# Replacements in a minibinder against ribosomal protein bS20

The target is the small ribosomal subunit protein bS20 from the Patescibacteria group.

Target sequence: MPITKSAKKALRQNKRRRQRNLRQLNAMREIIKKIRKLVDENKKAAEGEPRQGREEALKLLPQAYKVIDKTAKIGVIKRNNAARKKSRLTKLISRGSSETAPKQS

Starting binder sequence: DDYYEYYIEKILSKIDYSAEILVYDENGNLISKKIKIEFDDPEDLAQYLINLVPPEDGNYYVYIKDSKGNEYYLKMYFKDGVLYVEEQ

In silico complex, binder last:
């Protein structure tokens, strides 16, 4: 079978590309973590406090999409993984909104 | 190609949430140490490992301990531009 093109390409730019790939992976992990933390803070302060955590998470969502999509574009993760991450983040933020309303009244 | 992704993801699919990772060369030198990498998809950890291990000829040994205390020992090496992974 033919060799993988990604493995050969990595050999020619391995040191710089590895550092870039790790930096991108870390950036993606950090933005996702930040959004999760904001959603968690919103849940703790749901009663009697403004929903600042959810609003801040919503403001970060476009940036998170951009970072996740960039990670897939440069070939570090697959498109299906990127789609799954974006979907999970959107549901996380939406569920936090729904959770503040389920008992209503 | 898909060969290294398949093996790495399959092996790592059982690792839960976070992992401590150590990478050694074939002489036993520690060339990379990471403490507790959180992830929500085994592909993320696999890509992290691929980028930690030098894409140079040679054998590299990877120790992974997950958040449940399970230990994993992997051998990673390049052959003809293809990365191979073997569970030890």
């Amino acid at each position: 079978m033919p060799i993988t093109k990604s493995a050969k390409k990595a050999l020619r730019q391995n040191k710089r590309r590895r550092q870039r790939n790790l930096r991108q992976l870390n950036a993606m992990r950090e933005i996702i973590k930040k959004i999760r933390k904001l959603v968690d803070e919103n849940k703790k302060a749901a009663e009697g406090e403004p929903r600042q955590g959810r609003e801040e998470a919503l403001k970060l969502l476009p940036q998170a999409y951009k970072v996740i999509d960039k990670t897939a574009k440069i070939g570090v993760i697959k498109r299906n993984n990127a789609a799954r991450k974006k979907s999970r983040l959107t549901k996380l933020i939406s569920r936090g909104s729904s959770e503040t309303a389920p008992k209503q009244s | 190609d898909d060969y290294y992704e398949y093996y790495i993801e399959k092996i790592l699919s059982k690792i839960d949430y976070s992992a401590e990772i150590l990478v050694y060369d074939e002489n036993g030198n520690l060339i990379s140490k990471k403490i507790k990498i959180e992830f929500d998809d085994p592909e993320d950890l696999a890509q992290y490992l691929i980028n930690l291990v030098p894409p140079e000829d040679g054998n590299y040994y990877v120790y992974i301990k997950d958040s449940k205390g399970n230990e994993y020992y992997l051998k990673m090496y390049f052959k003809d531009g293809v990365l191979y992974v073997e569970e030890q």

Every structure here, and every gain, loss or lack of change, is a computational estimate and not a measurement.

## Step 1: L52->M

With L52->M, computed binding goes down sharply. L52, in the binder's second helix, rests against target L22, whereas the methionine variant cannot be placed reliably on the target. Both side chains are hydrophobic, so leucine's branched, less flexible shape may be what matters. The starting design remains the template.

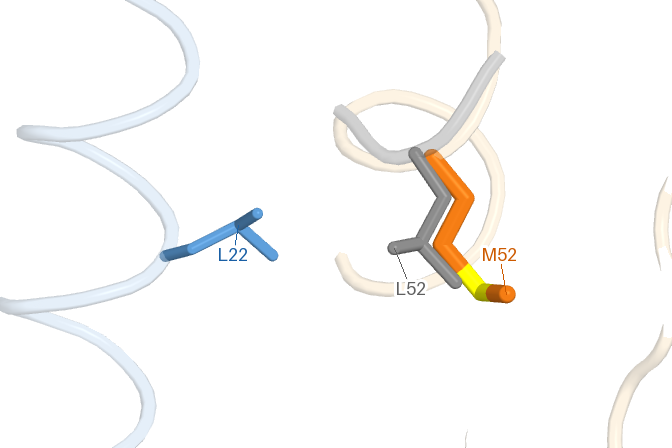
L52->M beside target L22, overlaid on the template's pose, with the old side chain gray, the new one orange and target residues blue. These views use one predicted model apiece and draw its polar contacts as dashes; a bond that most other predictions lack is treated as absent in the text.

## Step 2: E38->R + E43->D + P54->K

The combination E38->R + E43->D + P54->K is predicted to be very damaging, and leaves the binding mode uncertain. In the template, binder E43 lies against target I77, K78 and N81, hydrogen bonding to N81 and the K78 backbone. Loop residues E38 and P54 only graze target R29 and R18. Shortening E43 and adding positive charge near arginines could both hurt, but their effects cannot be separated.

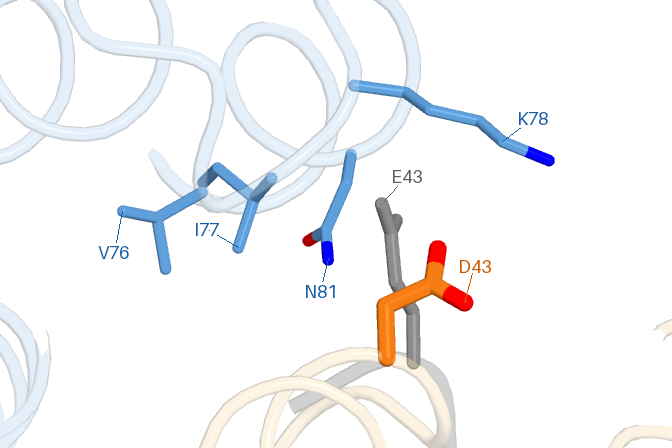
E43->D overlaid on the template's pose, with target V76, I77, K78 and N81.

## Step 3: N51->D

N51->D comes out far behind in the prediction. Binder N51, in the second helix, touches target N21 and L22 and hydrogen bonds to N21, with a backbone hydrogen bond to target R18 as well. The variant has no dependable placement. Aspartate keeps the shape but cannot donate a side-chain hydrogen bond, and its charge may be costly beside a leucine.

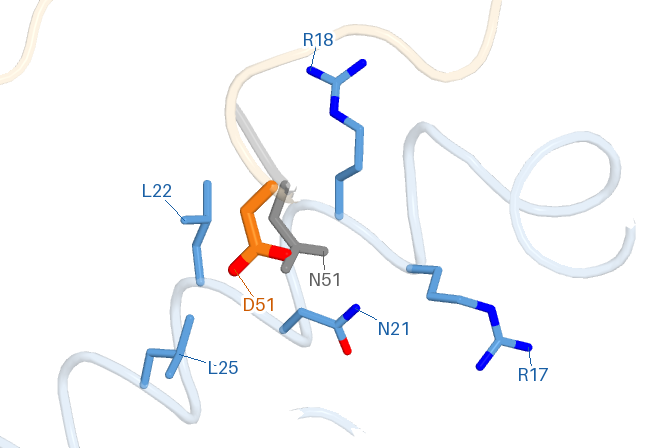
N51->D overlaid on the template's pose, with target R17, R18, N21, L22 and L25.

## Step 4: I37->F

Computed binding goes up greatly with I37->F. The isoleucine in this binder loop only brushes target R29, while phenylalanine lies against it. An aromatic face suits arginine's flat, charged tip and its aliphatic stem, which plausibly explains the gain.

The binder also shifts. Its E43 gains a salt bridge to target K78 but stops packing against target N81, its P55 leaves target L11, and its K34 approaches the like-charged R29. This variant becomes the template.

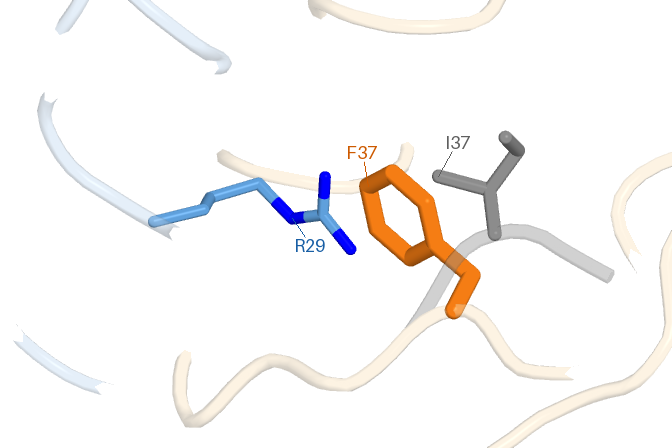
I37->F beside target R29.

## Step 5: E20->D + K34->Y + E87->R

E20->D + K34->Y + E87->R underperforms in silico and is set aside. Binder strand positions 20 and 87 have no lasting target contact before or after, and Y34 removes the like-charge pairing with target R29 without making a contact of its own. In the shifted pose, binder Y48 hydrogen bonds to target N26 and binder L52 meets target L22. These changes look favorable, so the contacts do not explain the loss.

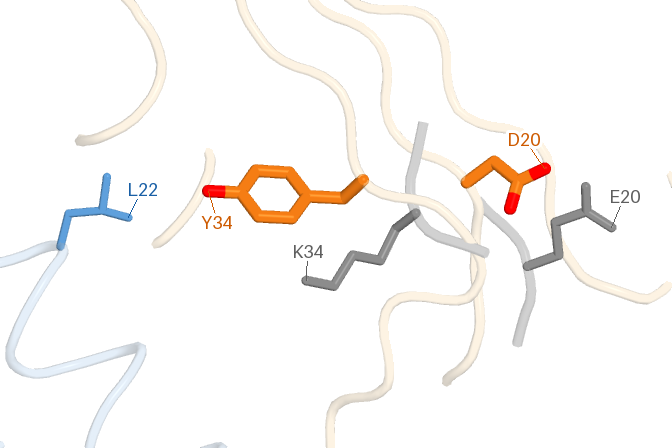
K34->Y and E20->D, with target L22.

## Step 6: D16->A + E38->T + N51->M

Together, D16->A + E38->T + N51->M are predicted to be very harmful, and the model finds no convincing complex. Binder D16 has no steady partner in the template, but E38 makes a backbone hydrogen bond to target R29, and N51 hydrogen bonds with target R18 and N21. Methionine cannot reproduce asparagine's side-chain bonding, though any of the replacements may contribute.

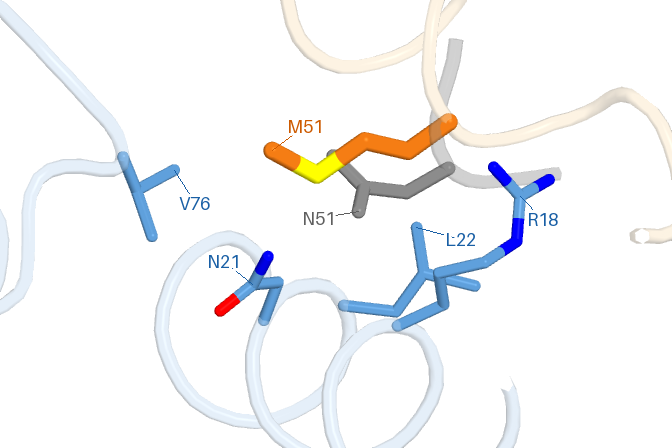
N51->M overlaid on the template's pose, with target R18, N21, L22 and V76.

## Step 7: F37->E

F37->E sends computed binding steeply down. The binder ring that covers target R29 is gone, and the variant's position is uncertain. Glutamate could in principle pair with arginine, but this site appears to value a broad nonpolar surface above an opposite charge.

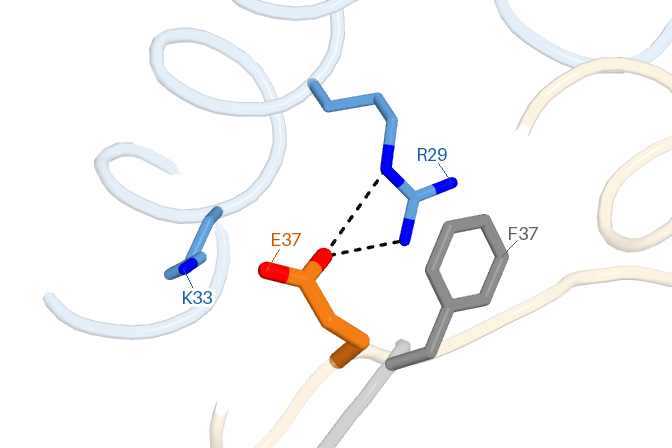
F37->E with target R29 and K33.

## Step 8: D41->G

The prediction puts D41->G far behind the template, with no trustworthy pose. D41, in the loop before the binder's second helix, touches target N81 and forms a salt bridge with target R84. Glycine has no side chain to do either, and its flexibility may also loosen the loop.

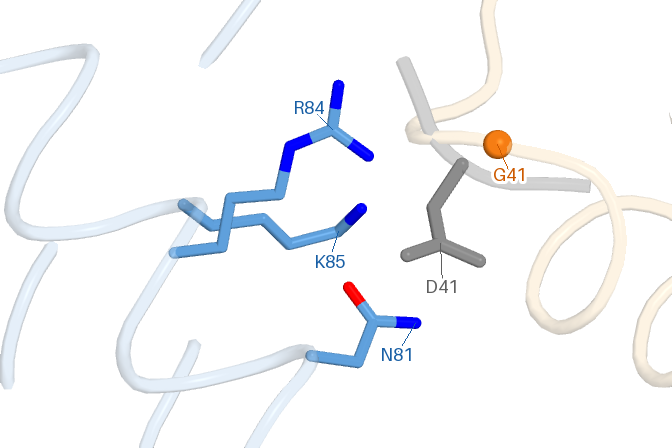
D41->G overlaid on the template's pose, with target N81, R84 and K85.

## Step 9: Y6->V + D57->E + L83->K

Y6->V + D57->E + L83->K is predicted to be highly advantageous. None of the old binder side chains has a steady target contact. V6, in the first helix, still has none, but loop residue E57 forms a salt bridge with target R18, perhaps through its longer reach. K83, on a strand, brings a like charge near that arginine.

As the pose shifts, binder E56 also pairs with R18 and touches target L11. Binder P55 leaves R18, and E43 loses its salt bridge to target K78. The acidic grip on R18 is a plausible source of the gain, although no single replacement can be credited. All three enter the template.

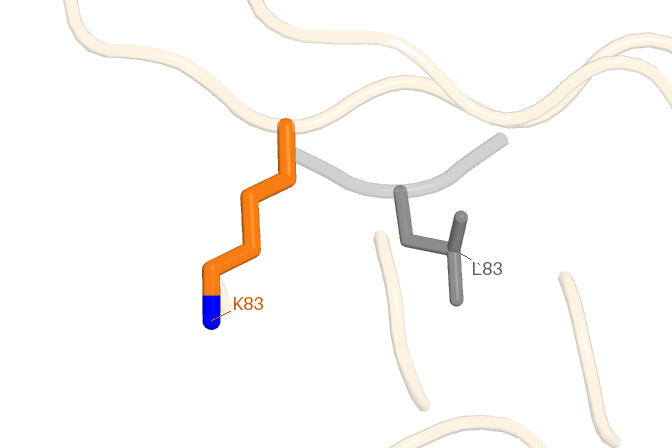
L83->K, with no target residue close enough to be drawn.

## Step 10: Q47->F

With Q47->F, computed binding goes down. Q47, in the binder's second helix, sits against target V76, whereas phenylalanine meets target I77, K78 and N81. Binder E43 gains a salt bridge to target R84 and P54 reaches target R18, but D41 stops packing against N81 and E38 loses its backbone bond to target R29. The ring may crowd a patch that neighboring binder residues already serve. Q47 stays.

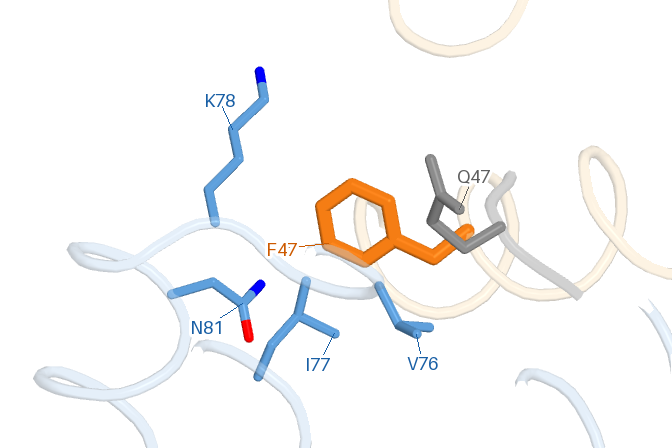
Q47->F with target V76, I77, K78 and N81.

## Step 11: N51->M

On its own, N51->M is predicted to be harmful. Methionine keeps asparagine's contacts with target R18, N21 and L22 and adds V76, but gives up the hydrogen bond to N21. Binder E38 also loses its backbone bond to target R29. Taken with the aspartate result, this suggests that position 51 favors a neutral amide over either charge or extra hydrophobic surface.

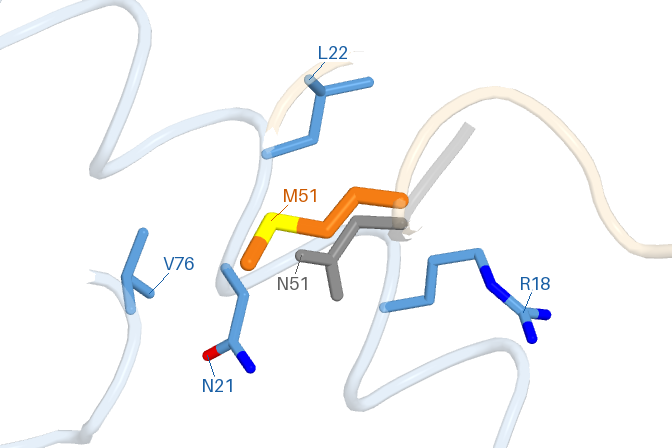
N51->M with target R18, N21, L22 and V76.

## Step 12: E56->L

E56->L comes out behind in the prediction. Leucine in this binder loop preserves the contact with target L11 but cannot keep the salt bridge to target R18. Binder P55 settles against target N14 and R18, and N51 regains a backbone bond to R18, while Y48 loses target L25. Glutamate probably suits the spot because its stem can touch leucine while its tip pairs with arginine.

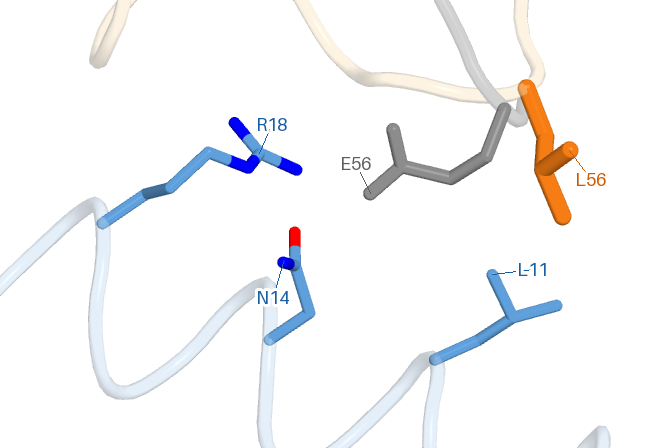
E56->L with target L11, N14 and R18.

## Step 13: E38->I + E43->R + D44->K

Computed binding falls heavily with E38->I + E43->R + D44->K, and no reliable placement emerges. In the template, binder E38 forms a salt bridge with target K33 and D44 with target K85, while E43 and D44 hydrogen bond to target N81. Removing these acids and presenting positive charges to a basic surface probably causes repulsion, though each replacement's share is unknown.

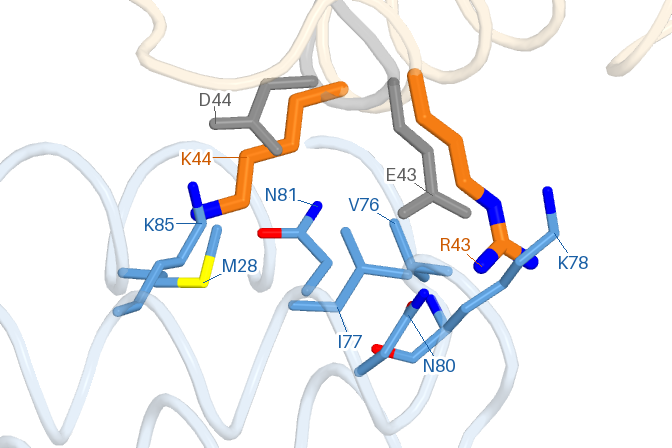
E43->R and D44->K overlaid on the template's pose, with target residues including K78, N81 and K85.

## Step 14: P54->M + E56->V + E57->Q

P54->M + E56->V + E57->Q underperforms badly in silico. Binder M54 only skims target R17 and R18, much as proline skims R18. V56 and Q57 give up the salt bridges to R18, V56 also loses target L11, and binder N51 stops packing against R18. Binder E43 regains its salt bridge to target K78. Neutralizing the loop likely accounts for much of the loss, but removing a rigid proline may matter too.

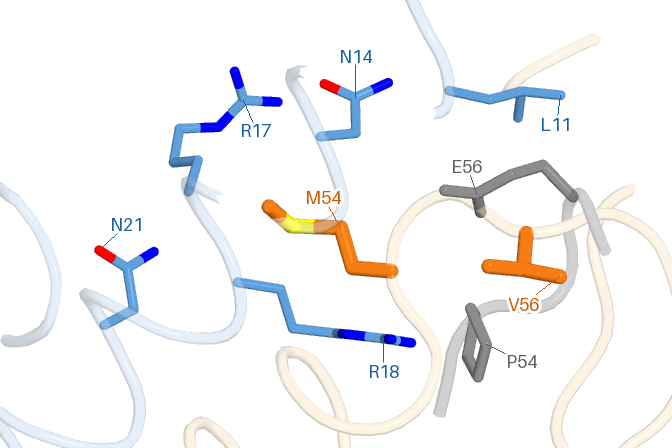
E56->V and P54->M with target L11, N14, R17, R18 and N21.

## Step 15: Y48->E

Y48->E is predicted to be severely damaging. Y48, in the binder's second helix, covers target L22 and L25, and without it the complex is poorly defined. A charged carboxylate is presumably a poor cover for leucines, even on a target so rich in positive charge.

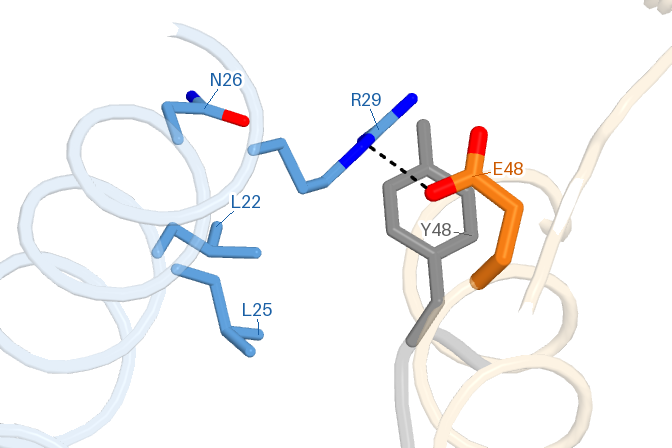
Y48->E with target L22, L25, N26 and R29.

## Step 16: F37->W + E38->D + Y48->W

F37->W + E38->D + Y48->W is predicted to be tolerated, finishing about level with the template, which is retained. Binder W37 has no steady target contact, but nearby F39 takes over against target R29. D38 keeps the backbone bond to R29 without the salt bridge to target K33, and W48 only lightly touches target L22 and L25. Binder P54 gains contact with target R18, while E9 and D40 lose salt bridges to target K78 and K85. Keeping aromatic and acidic character may let the interface adjust, although opposing effects could also cancel.

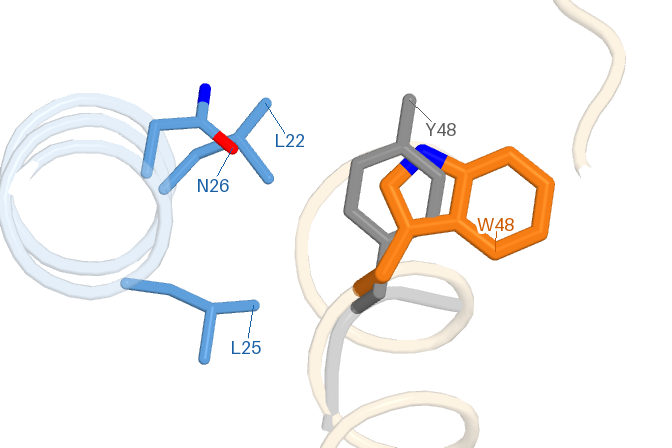
Y48->W with target L22, L25 and N26.

## Step 17: F37->T

With F37->T, computed binding goes far down and the binder has no clear placement. Threonine is small and polar, and probably cannot cover target R29 as phenylalanine does. Across the variants at binder position 37, large aromatic side chains fare best, though tryptophan appears only in combination.

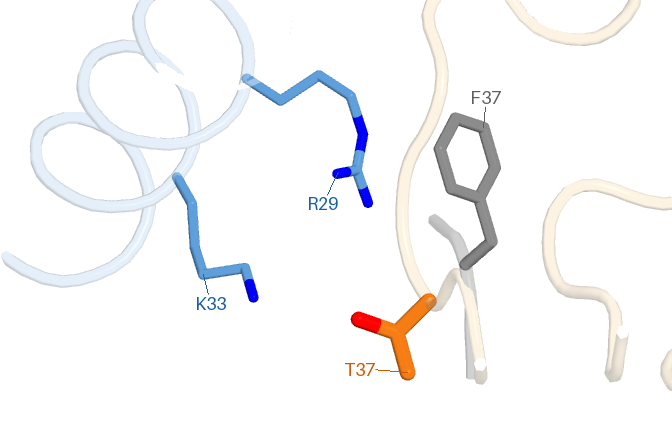
F37->T overlaid on the template's pose, with target R29 and K33.

## Step 18: E43->D

Made alone, E43->D underperforms in silico and is not kept. Aspartate retains the hydrogen bond to target N81 but loses contact with target I77 and K78, including the bond to the K78 backbone. The charge is unchanged, so glutamate's extra reach appears to be what counts.

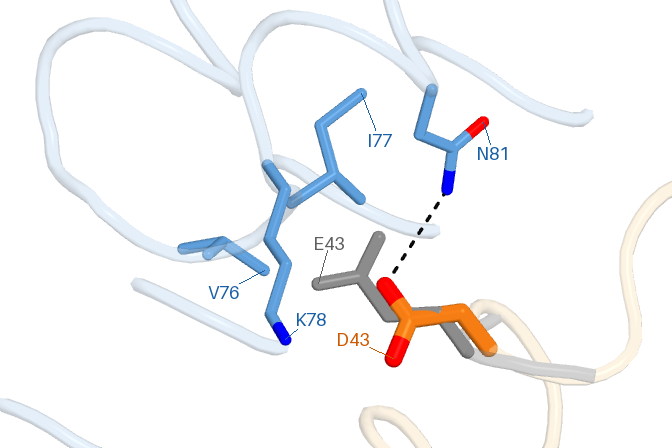
E43->D with target V76, I77, K78 and N81.

## The best design

The best design is the template from step 9, carrying Y6->V + I37->F + D57->E + L83->K. It comes out far ahead of the start in the prediction, with a confidently modelled interface.

Final binder sequence: DDYYEVYIEKILSKIDYSAEILVYDENGNLISKKIKFEFDDPEDLAQYLINLVPPEEGNYYVYIKDSKGNEYYLKMYFKDGVKYVEEQ

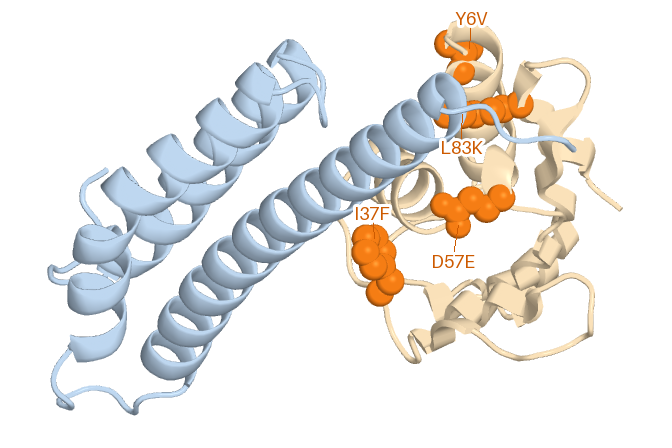
The whole final complex, with the target pale blue, the binder pale orange and side chains that differ from the start as orange spheres.

## What this target wants from a binder

The predictions favor acidic side chains facing the target's basic residues. Binder D40, D41 and D44 serve target R36, R84, K85 and R88, binder E38 pairs with target K33, and binder E56 and E57 hold target R18. At position 43, they favor glutamate, long enough to reach the target's I77 and K78 loop as well as N81.

Between these charges, they favor an aromatic at binder position 37, best phenylalanine against target R29, and one at 48 over target L22 and L25. They prefer asparagine at 51 for its hydrogen bond to target N21, and glutamine over phenylalanine at 47 beside target V76. Leucine is preferred to methionine at 52, though that comparison rests on the starting design.

The predictions argue against neutralizing or reversing the interface acids, shortening E43, putting threonine at 37, or placing acids at 37, 48 or 51. Even on this very basic target, they favor negative charge only where it leaves the aromatic packing and the amide hydrogen bond intact.